# A nanobody against a Sphingomonas OmpA family protein

The surface that the nanobody covered on its target, an OmpA family protein from an unclassified Sphingomonas, was made mostly of loops, with a little strand and helix. It offered aromatic and aliphatic side chains to pack against, with polar and charged groups among them.

Target sequence: MPGLLLPALIASALVTAAPAQEVQRHSTVYFTPDSVEVVPEAEPALDYVVQAMLAHPEMRARLSGHTDRVGTTDYNLGKSQRMAASVARYLSDHGILPARISTIAYGETRPAVATADGARNPLNRRVEIELIGG

Starting nanobody: QVQLQESGGGLVEAGGSLRLSCLGSGLGVRWQVRGWFRQAPGKEREFVASIDMDDGETNYADSVKGRFTISRDNAKNTVYLQMSSLKPEDTAVYYCAGLTKRLIPVWGQGTQVTVSS

The predicted pose of the binder on its target:
Amino acid sequence: MPGLLLPALIASALVTAAPAQEVQRHSTVYFTPDSVEVVPEAEPALDYVVQAMLAHPEMRARLSGHTDRVGTTDYNLGKSQRMAASVARYLSDHGILPARISTIAYGETRPAVATADGARNPLNRRVEIELIGG
Amino acid sequence: QVQLQESGGGLVEAGGSLRLSCLGSGLGVRWQVRGWFRQAPGKEREFVASIDMDDGETNYADSVKGRFTISRDNAKNTVYLQMSSLKPEDTAVYYCAGLTKRLIPVWGQGTQVTVSS
């Protein structure tokens, strides 16, 4: 009689997420000059954000849209809002409740790289993602 | 896989000079822009300088204009930051960064620059 059938009955280990304090809280996705849509190459960064937020239900995402200085200030404000909305849509399509997502548009007024007026810069065409809480 | 690695940091007296290097690795990688950022303790990371990898156009933060020069050596896949007239306010961890033609951002690990009075 095997009285040593001690249980190595390992129940399926629950998948564990990194603790909230170890989550990368800041991510940036970049855009082409002619589009407000998320490029496929940005999806791995956004998938990380989705997974972090699914693992930590109290986290919220704050999305900040930014453009370079090509175009008018008013046009760029609207473009940056559409860029942020595109990222928000990606998150919600992947299971993040819209109430957990906020957006703000800065247009060209908060550059990552200082440039002359009217200048292109790929480092400025971006949505910044900040995870808050959790 | 694509990596950037800084070198050349250290301790230097105010008024001195230092040259940072940023070596890129990864076969077939095409860069759109490369640059330098820095972060002092307790402060947000800030832009220092950038160089467009197609036409060579440079941009500088106002705080470093006239003192810092960004340059590149494409044969060595290396971007440099020549820092002169250094001030204690330049003390920070310096990060090189780049954005690939496919819009993938890449960051180095950082190198400490300390400017003593």

Residues are numbered sequentially along each chain, not by an antibody scheme. All structures and outcomes here came from computer prediction, and none was measured in an experiment.

At the start, the binder's third complementarity-determining loop, CDR3, lay over the target's Y30. Binder L103 rested against target Y30, F31, T32 and V39, binder P105 touched Y30, and binder R102 formed a salt bridge with target E41. Binder L99 spanned target Y30, P122 and L123, while Q32 and V33 of CDR1 also met P122. The binder's F47 and N59 both leaned on target V113.

Each round applied one or more mutations to the template, the best design up to that point, and was judged against it.

## CDR2 beside the target's V113

Round 1 introduced N59T, and the modelled interaction got weaker. This CDR2 position touched the target's V113 as either asparagine or threonine. Threonine is shorter and branches closer to the backbone, but the contacts did not explain the loss. The starting design remained the template.

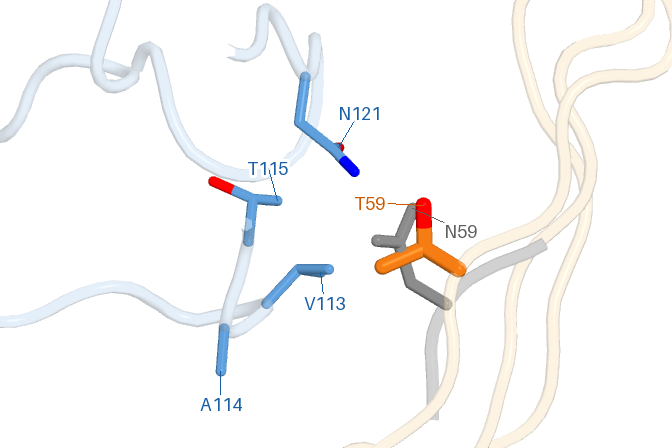
N59T is shown near target V113, A114, T115 and N121, with the old side chain gray, the new one orange and target residues blue. In every panel, a dashed line is a polar contact in that particular model; the description keeps to bonds found in a majority of the models.

## CDR3 on Y30, and the neighbouring loops

With L99R+L103P+P105A in round 2, the modelled interaction became far weaker. All three original residues had touched the target's Y30, and the variant could not be placed on the target with confidence. Putting a charge in place of one leucine and a backbone-restricting proline in place of the other probably spoiled a hydrophobic patch, though no single mutation could be blamed.

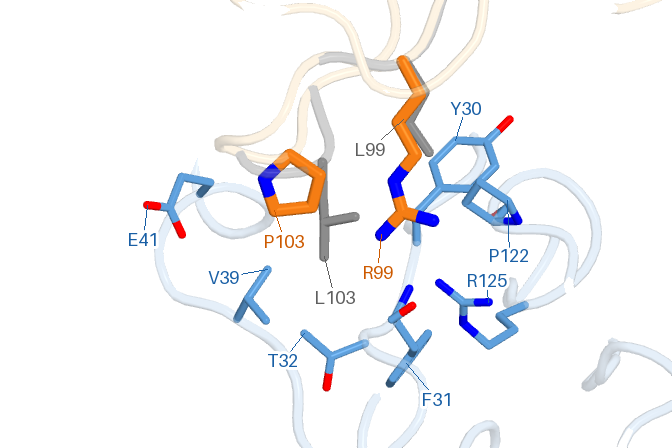
L99R and L103P are laid onto the earlier design's pose, near target Y30, F31, V39 and P122.

Round 3 combined W31F+R34M+M53L, and the modelled interaction grew stronger. None of these positions, two in CDR1 and one in CDR2, kept steady contact with the target before or after, so their contacts did not account for the gain. A smaller aromatic ring, the removal of a charge or a less flexible hydrophobic chain may have helped the loops settle. All three mutations were carried into the new template.

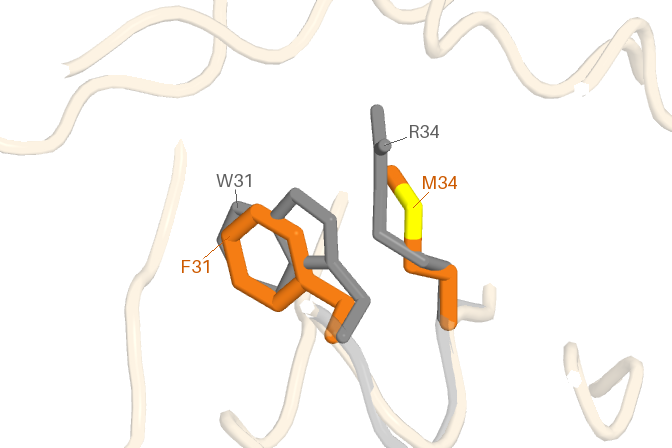
W31F and R34M are shown with no target residue close enough to be drawn.

In round 4, Q32F+R102E+L103P made the modelled interaction much weaker. The binder's Q32 had touched target P122, its R102 had paired with E41, and its L103 had covered the patch around Y30. No reliable binding pose remained. A glutamate facing E41 would be expected to repel it, and proline could have distorted CDR3, but these effects were not separated.

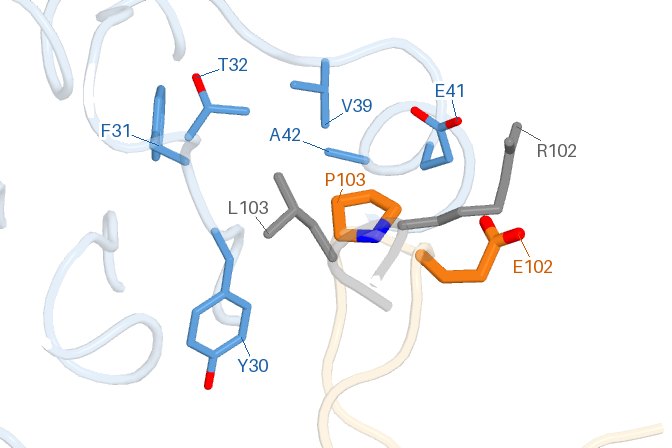
L103P and R102E are overlaid on the earlier design's pose, beside target Y30, F31, V39 and E41.

Round 5 tested L103R alone and gave a far weaker modelled interaction. Leucine had nestled against the target's Y30, F31, T32 and V39, whereas the arginine variant had no dependable placement. This largely nonpolar patch probably could not compensate a long, charged side chain for the water it would have to shed.

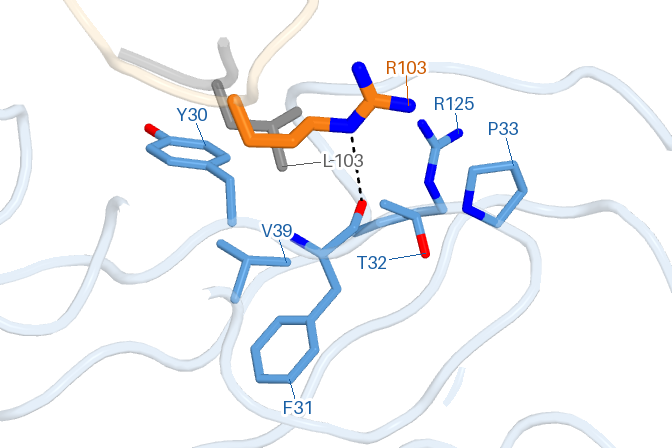
L103R is shown among target Y30, F31, T32, V39 and R125.

After I104Y in round 6, the modelled interaction was much weaker. The template's isoleucine in CDR3 had packed against the target's E41, while tyrosine only grazed it. Even a charged residue such as glutamate has a short hydrocarbon stem, and a compact aliphatic group may have fitted there better than a broad ring.

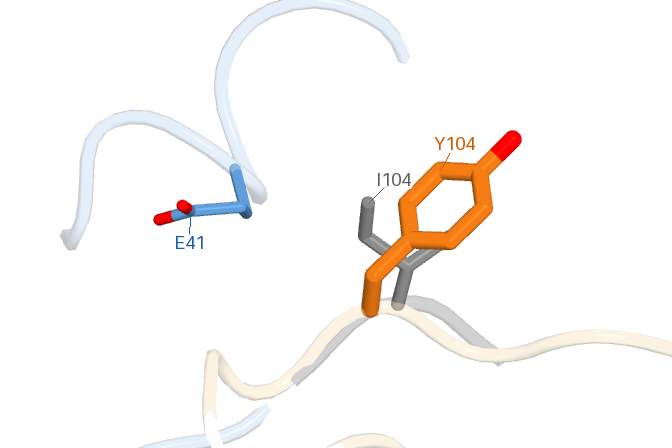
I104Y is shown next to target E41.

Round 7 brought L99V+R102Y+L103V, which weakened the modelled interaction greatly. The two leucines had between them reached from the target's V39 across Y30 to L123, and arginine had paired with E41. The variant's position was uncertain. Valine is hydrophobic but one carbon shorter than leucine, and tyrosine has no positive charge, so lost reach and lost charge pairing could both have contributed.

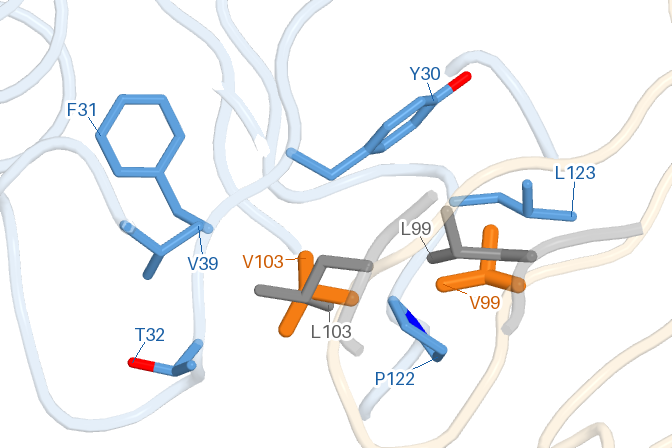
L103V and L99V are shown with target Y30, F31, V39, P122 and L123.

For D55S+L103K+I104R in round 8, the modelled interaction was far weaker. In the template, D55 of CDR2 had formed a salt bridge with the target's R120, while binder L103 and I104 had met the Y30 patch and E41, respectively. No convincing pose emerged afterward. Removing the acid and turning two hydrophobic residues into adjacent positive charges plausibly disturbed both loops.

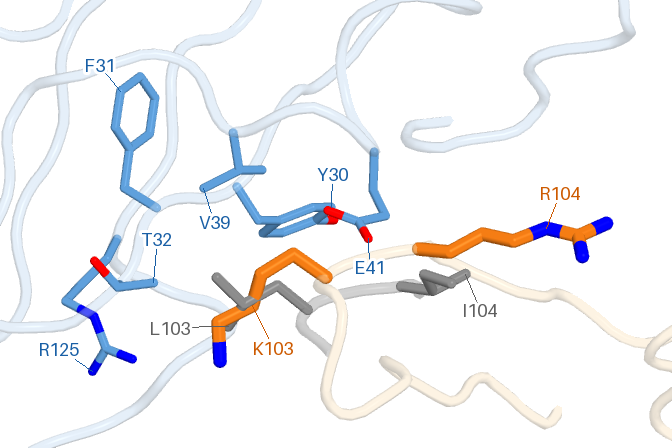
L103K and I104R are shown near target Y30, F31, V39 and E41.

Round 9 made the single mutation L99F, and the modelled interaction weakened sharply. Leucine had linked the target's Y30 with P122 and L123, but with phenylalanine the nanobody could not be confidently positioned. Both side chains are hydrophobic, so the likely difficulty was fitting a larger, flat ring between those residues.

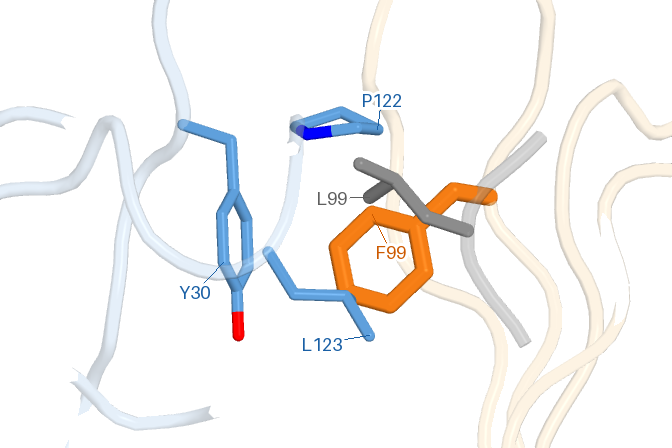
L99F is shown with target Y30, P122 and L123.

L103I, in round 10, left the modelled interaction much weaker. Isoleucine still touched the target's Y30, F31 and T32 but no longer reached V39, and binder L99 lost its contact with target L123. Isoleucine has the same atoms as leucine and branches one carbon nearer the backbone. The size of the loss suggested that this site was sensitive to shape as well as hydrophobicity.

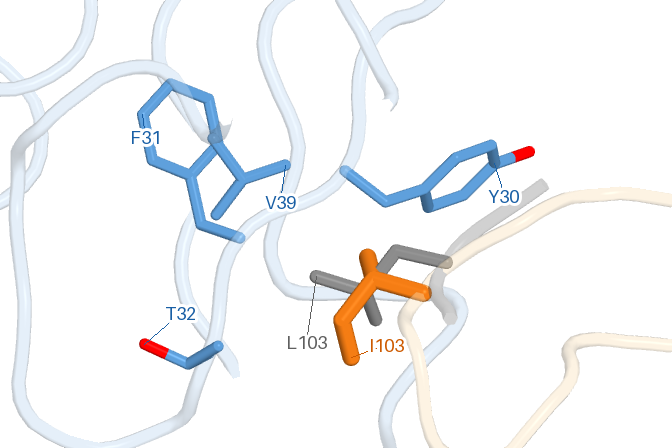
L103I is shown against target Y30, F31, T32 and V39.

## The loop around R120 and the helix at E41

Round 11 applied S50E+E57M+P105W, and the modelled interaction became far weaker. In CDR2, S50 had only brushed the target's V113 and N121, and E57 had lightly touched A119. In CDR3, P105 had rested on Y30. The variant had no trustworthy pose, perhaps because glutamate and tryptophan crowded places that had held small residues. The design from round 3 was still the template.

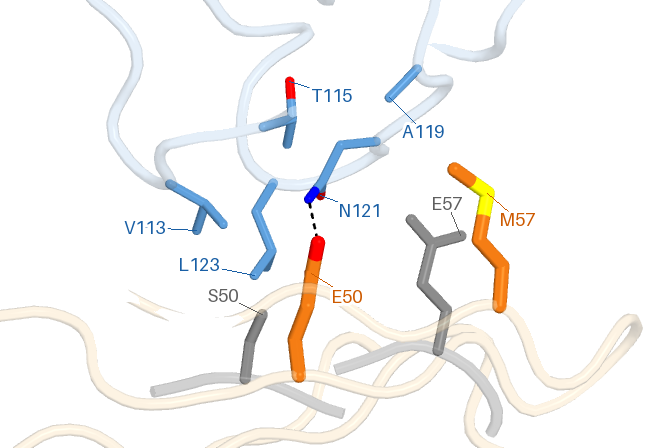
S50E and E57M are shown near target V113, T115, A119 and N121.

Round 12 applied D52L, and the modelled interaction became stronger. Aspartate at this CDR2 position had formed a salt bridge with the target's R120, and leucine packed against that arginine instead. Binder D54 gained a salt bridge to R120 and binder S50 a hydrogen bond to target N121, while the binder's N59 and L99 lost their contacts with V113 and L123, respectively.

Arginine has a hydrocarbon stem as well as a charged tip. Leucine may have supplied nonpolar packing while the neighbouring aspartates satisfied the charge, so that giving up one salt bridge cost little. D52L was kept in the template.

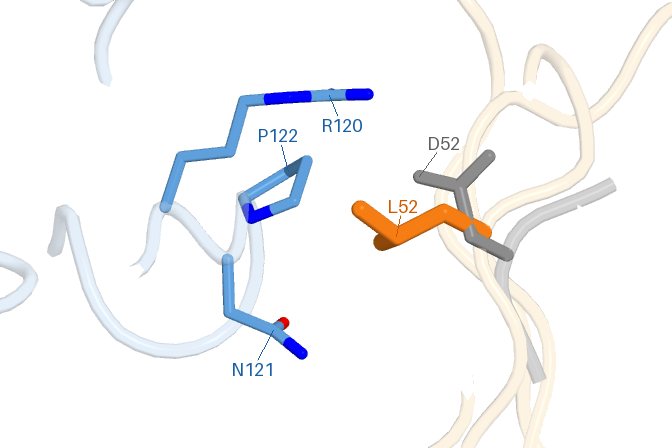
D52L is shown beside target R120, N121 and P122.

With R102K in round 13, the modelled interaction stayed about the same. Lysine preserved the packing against the target's E41 but not the salt bridge. That particular bridge therefore seemed dispensable, at least when a long, positively charged side chain remained. The template kept arginine.

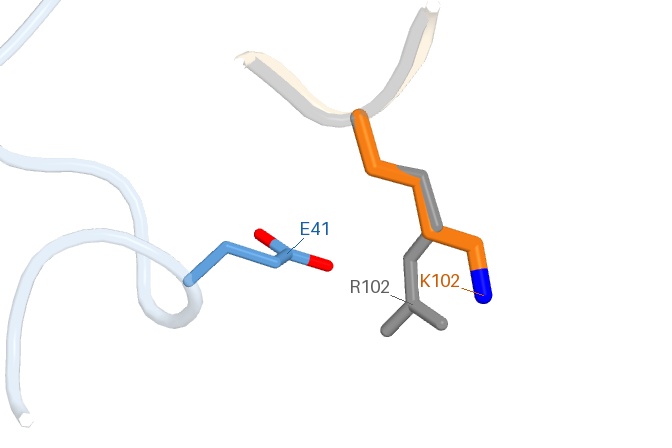
R102K is shown next to target E41.

In round 14, L52F+R102F+P105L produced a much weaker modelled interaction. Binder F52 touched the target's N121 and P122 as well as R120, binder L105 still met Y30, and binder L99 regained L123. However, F102 lay against E41 without a salt bridge, and the binder lost both the hydrogen bond from S50 to N121 and the salt bridge from D54 to R120. The extra nonpolar contact apparently did not repay the lost polar pairings, though each mutation's share was unknown.

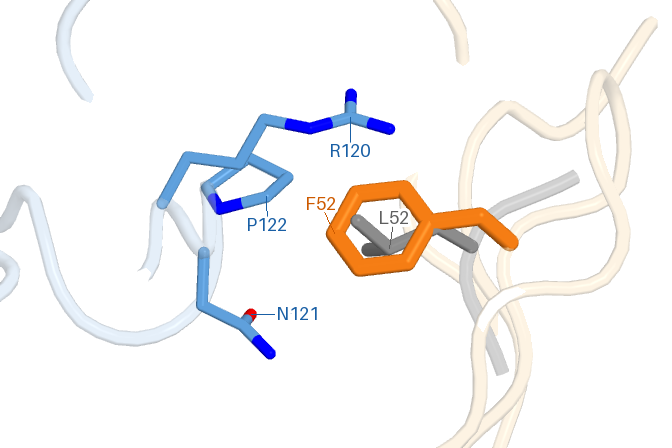
L52F is shown with target R120, N121 and P122.

## The T115 loop and the Y30 patch

Round 15 tried N59L, which made the modelled interaction far weaker. In this template, asparagine touched the target's T115, and leucine touched both T115 and V113. Elsewhere, binder F47 lost target A114, binder S50 lost its hydrogen bond to N121, and binder L52 shifted from R120 to P122. A local gain in packing seemed to have displaced the neighbours. Together with N59T, this suggested that asparagine's shape and amide group suited the position.

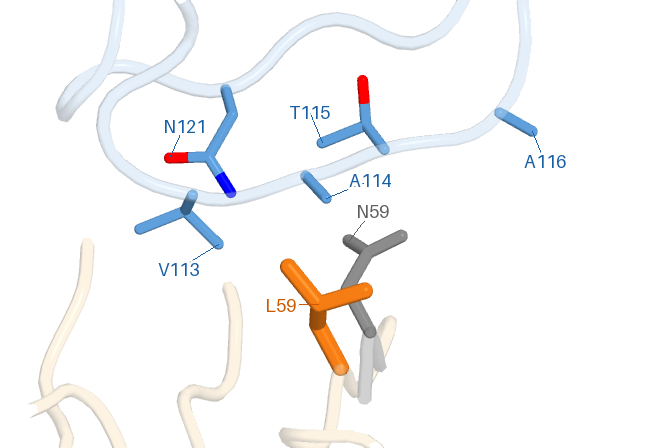
N59L is shown near target V113, A114, T115 and N121.

Under L103N in round 16, the modelled interaction got weaker. Leucine in this template touched the target's Y30, F31 and V39, whereas asparagine retained only Y30. Binder N59 regained V113, but binder F47 lost A114 and S50 lost its hydrogen bond to N121. Asparagine branches at the same carbon as leucine, yet its polar amide was probably a poorer partner for this patch.

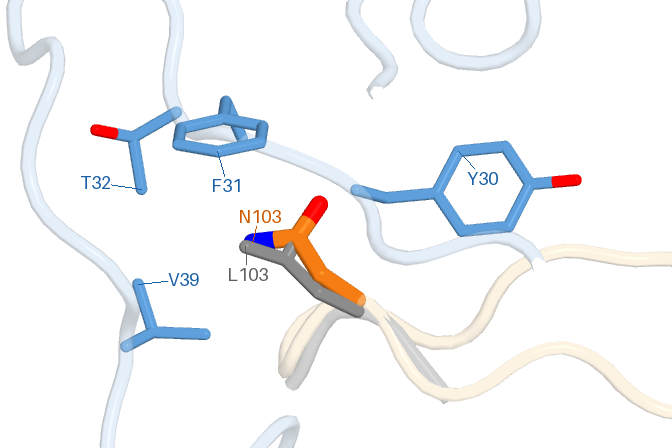
L103N is shown against target Y30, F31, T32 and V39.

Round 17 joined V33I+N59R+L103G, and the modelled interaction came out much weaker. Binder V33 had sat on the target's P122 and L123, N59 on T115, and L103 on the Y30 patch. The variant could not be reliably placed. Glycine removed the side chain at 103 while the other two positions grew, so an empty space and crowding were both possible causes.

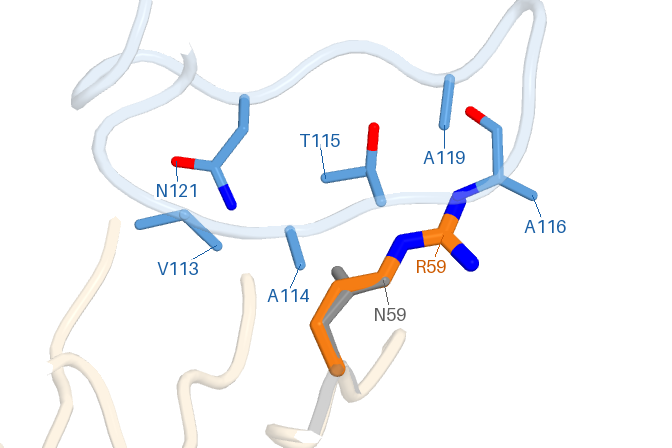
N59R is laid onto the earlier design's pose, near target V113, T115, A119 and N121.

In round 18, D54L+L99F+R102Y weakened the modelled interaction greatly. Binder D54 and R102 had formed salt bridges with the target's R120 and E41, and binder L99 had touched Y30 and P122. The prediction gave no secure arrangement for the variant. L99F had been damaging alone in an earlier template and may have been so here, alongside the removal of two charged partners.

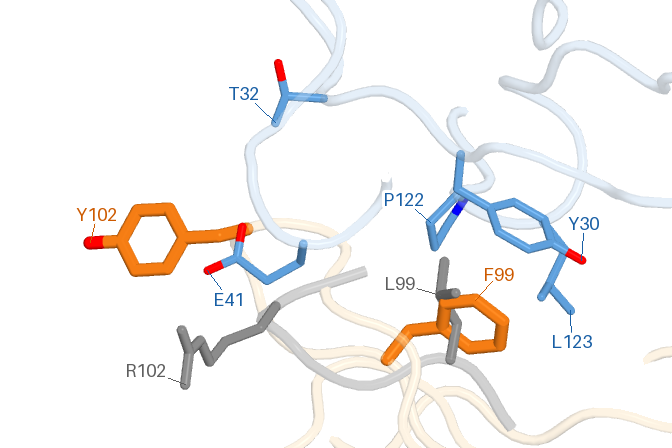
L99F and R102Y are shown with target Y30, E41, P122 and L123.

## The whole interface

The best design was the template from round 12, carrying W31F+R34M+D52L+M53L. Its modelled interaction was far stronger than that of the starting nanobody, and its interface was predicted with confidence.

Final nanobody: QVQLQESGGGLVEAGGSLRLSCLGSGLGVRFQVMGWFRQAPGKEREFVASILLDDGETNYADSVKGRFTISRDNAKNTVYLQMSSLKPEDTAVYYCAGLTKRLIPVWGQGTQVTVSS

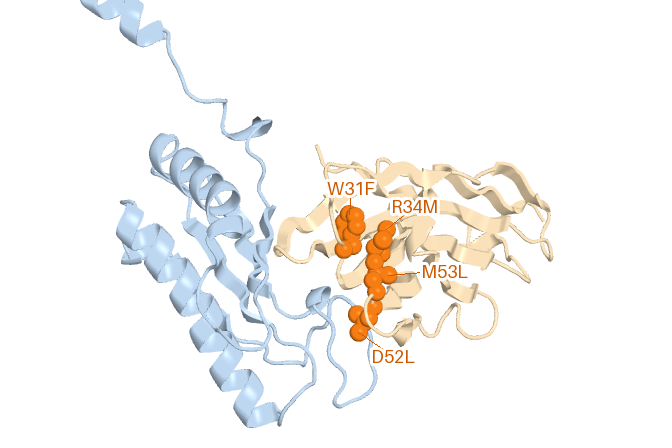
The whole final complex is shown with the target pale blue, the binder pale orange and the side chains that differ from the start as orange spheres.

In CDR3, the predictions favored leucine at 103 against the target's Y30, F31 and V39, and leucine at 99 between Y30 and P122. Isoleucine was preferred to tyrosine at 104, and either arginine or lysine served at 102 beside target E41. The binder's Q32, V33, F47 and P105 supplied further packing, although none was tested alone.

In CDR2, the predictions favored leucine at 52 against the target's R120, with aspartates at 54 and 55 pairing with its charge. Serine at 50 hydrogen-bonded to target N121, and asparagine at 59 lay on T115. The binder's F31, M34 and L53 were favored as a group, without steady target contacts of their own.

The changes to avoid, by these predictions, were charged, polar or differently branched residues at 103, aromatic rings at 99 or 104, and threonine or leucine at 59. Added hydrophobic contact was favored where the polar pairings around the target's R120 and N121 could form alongside it.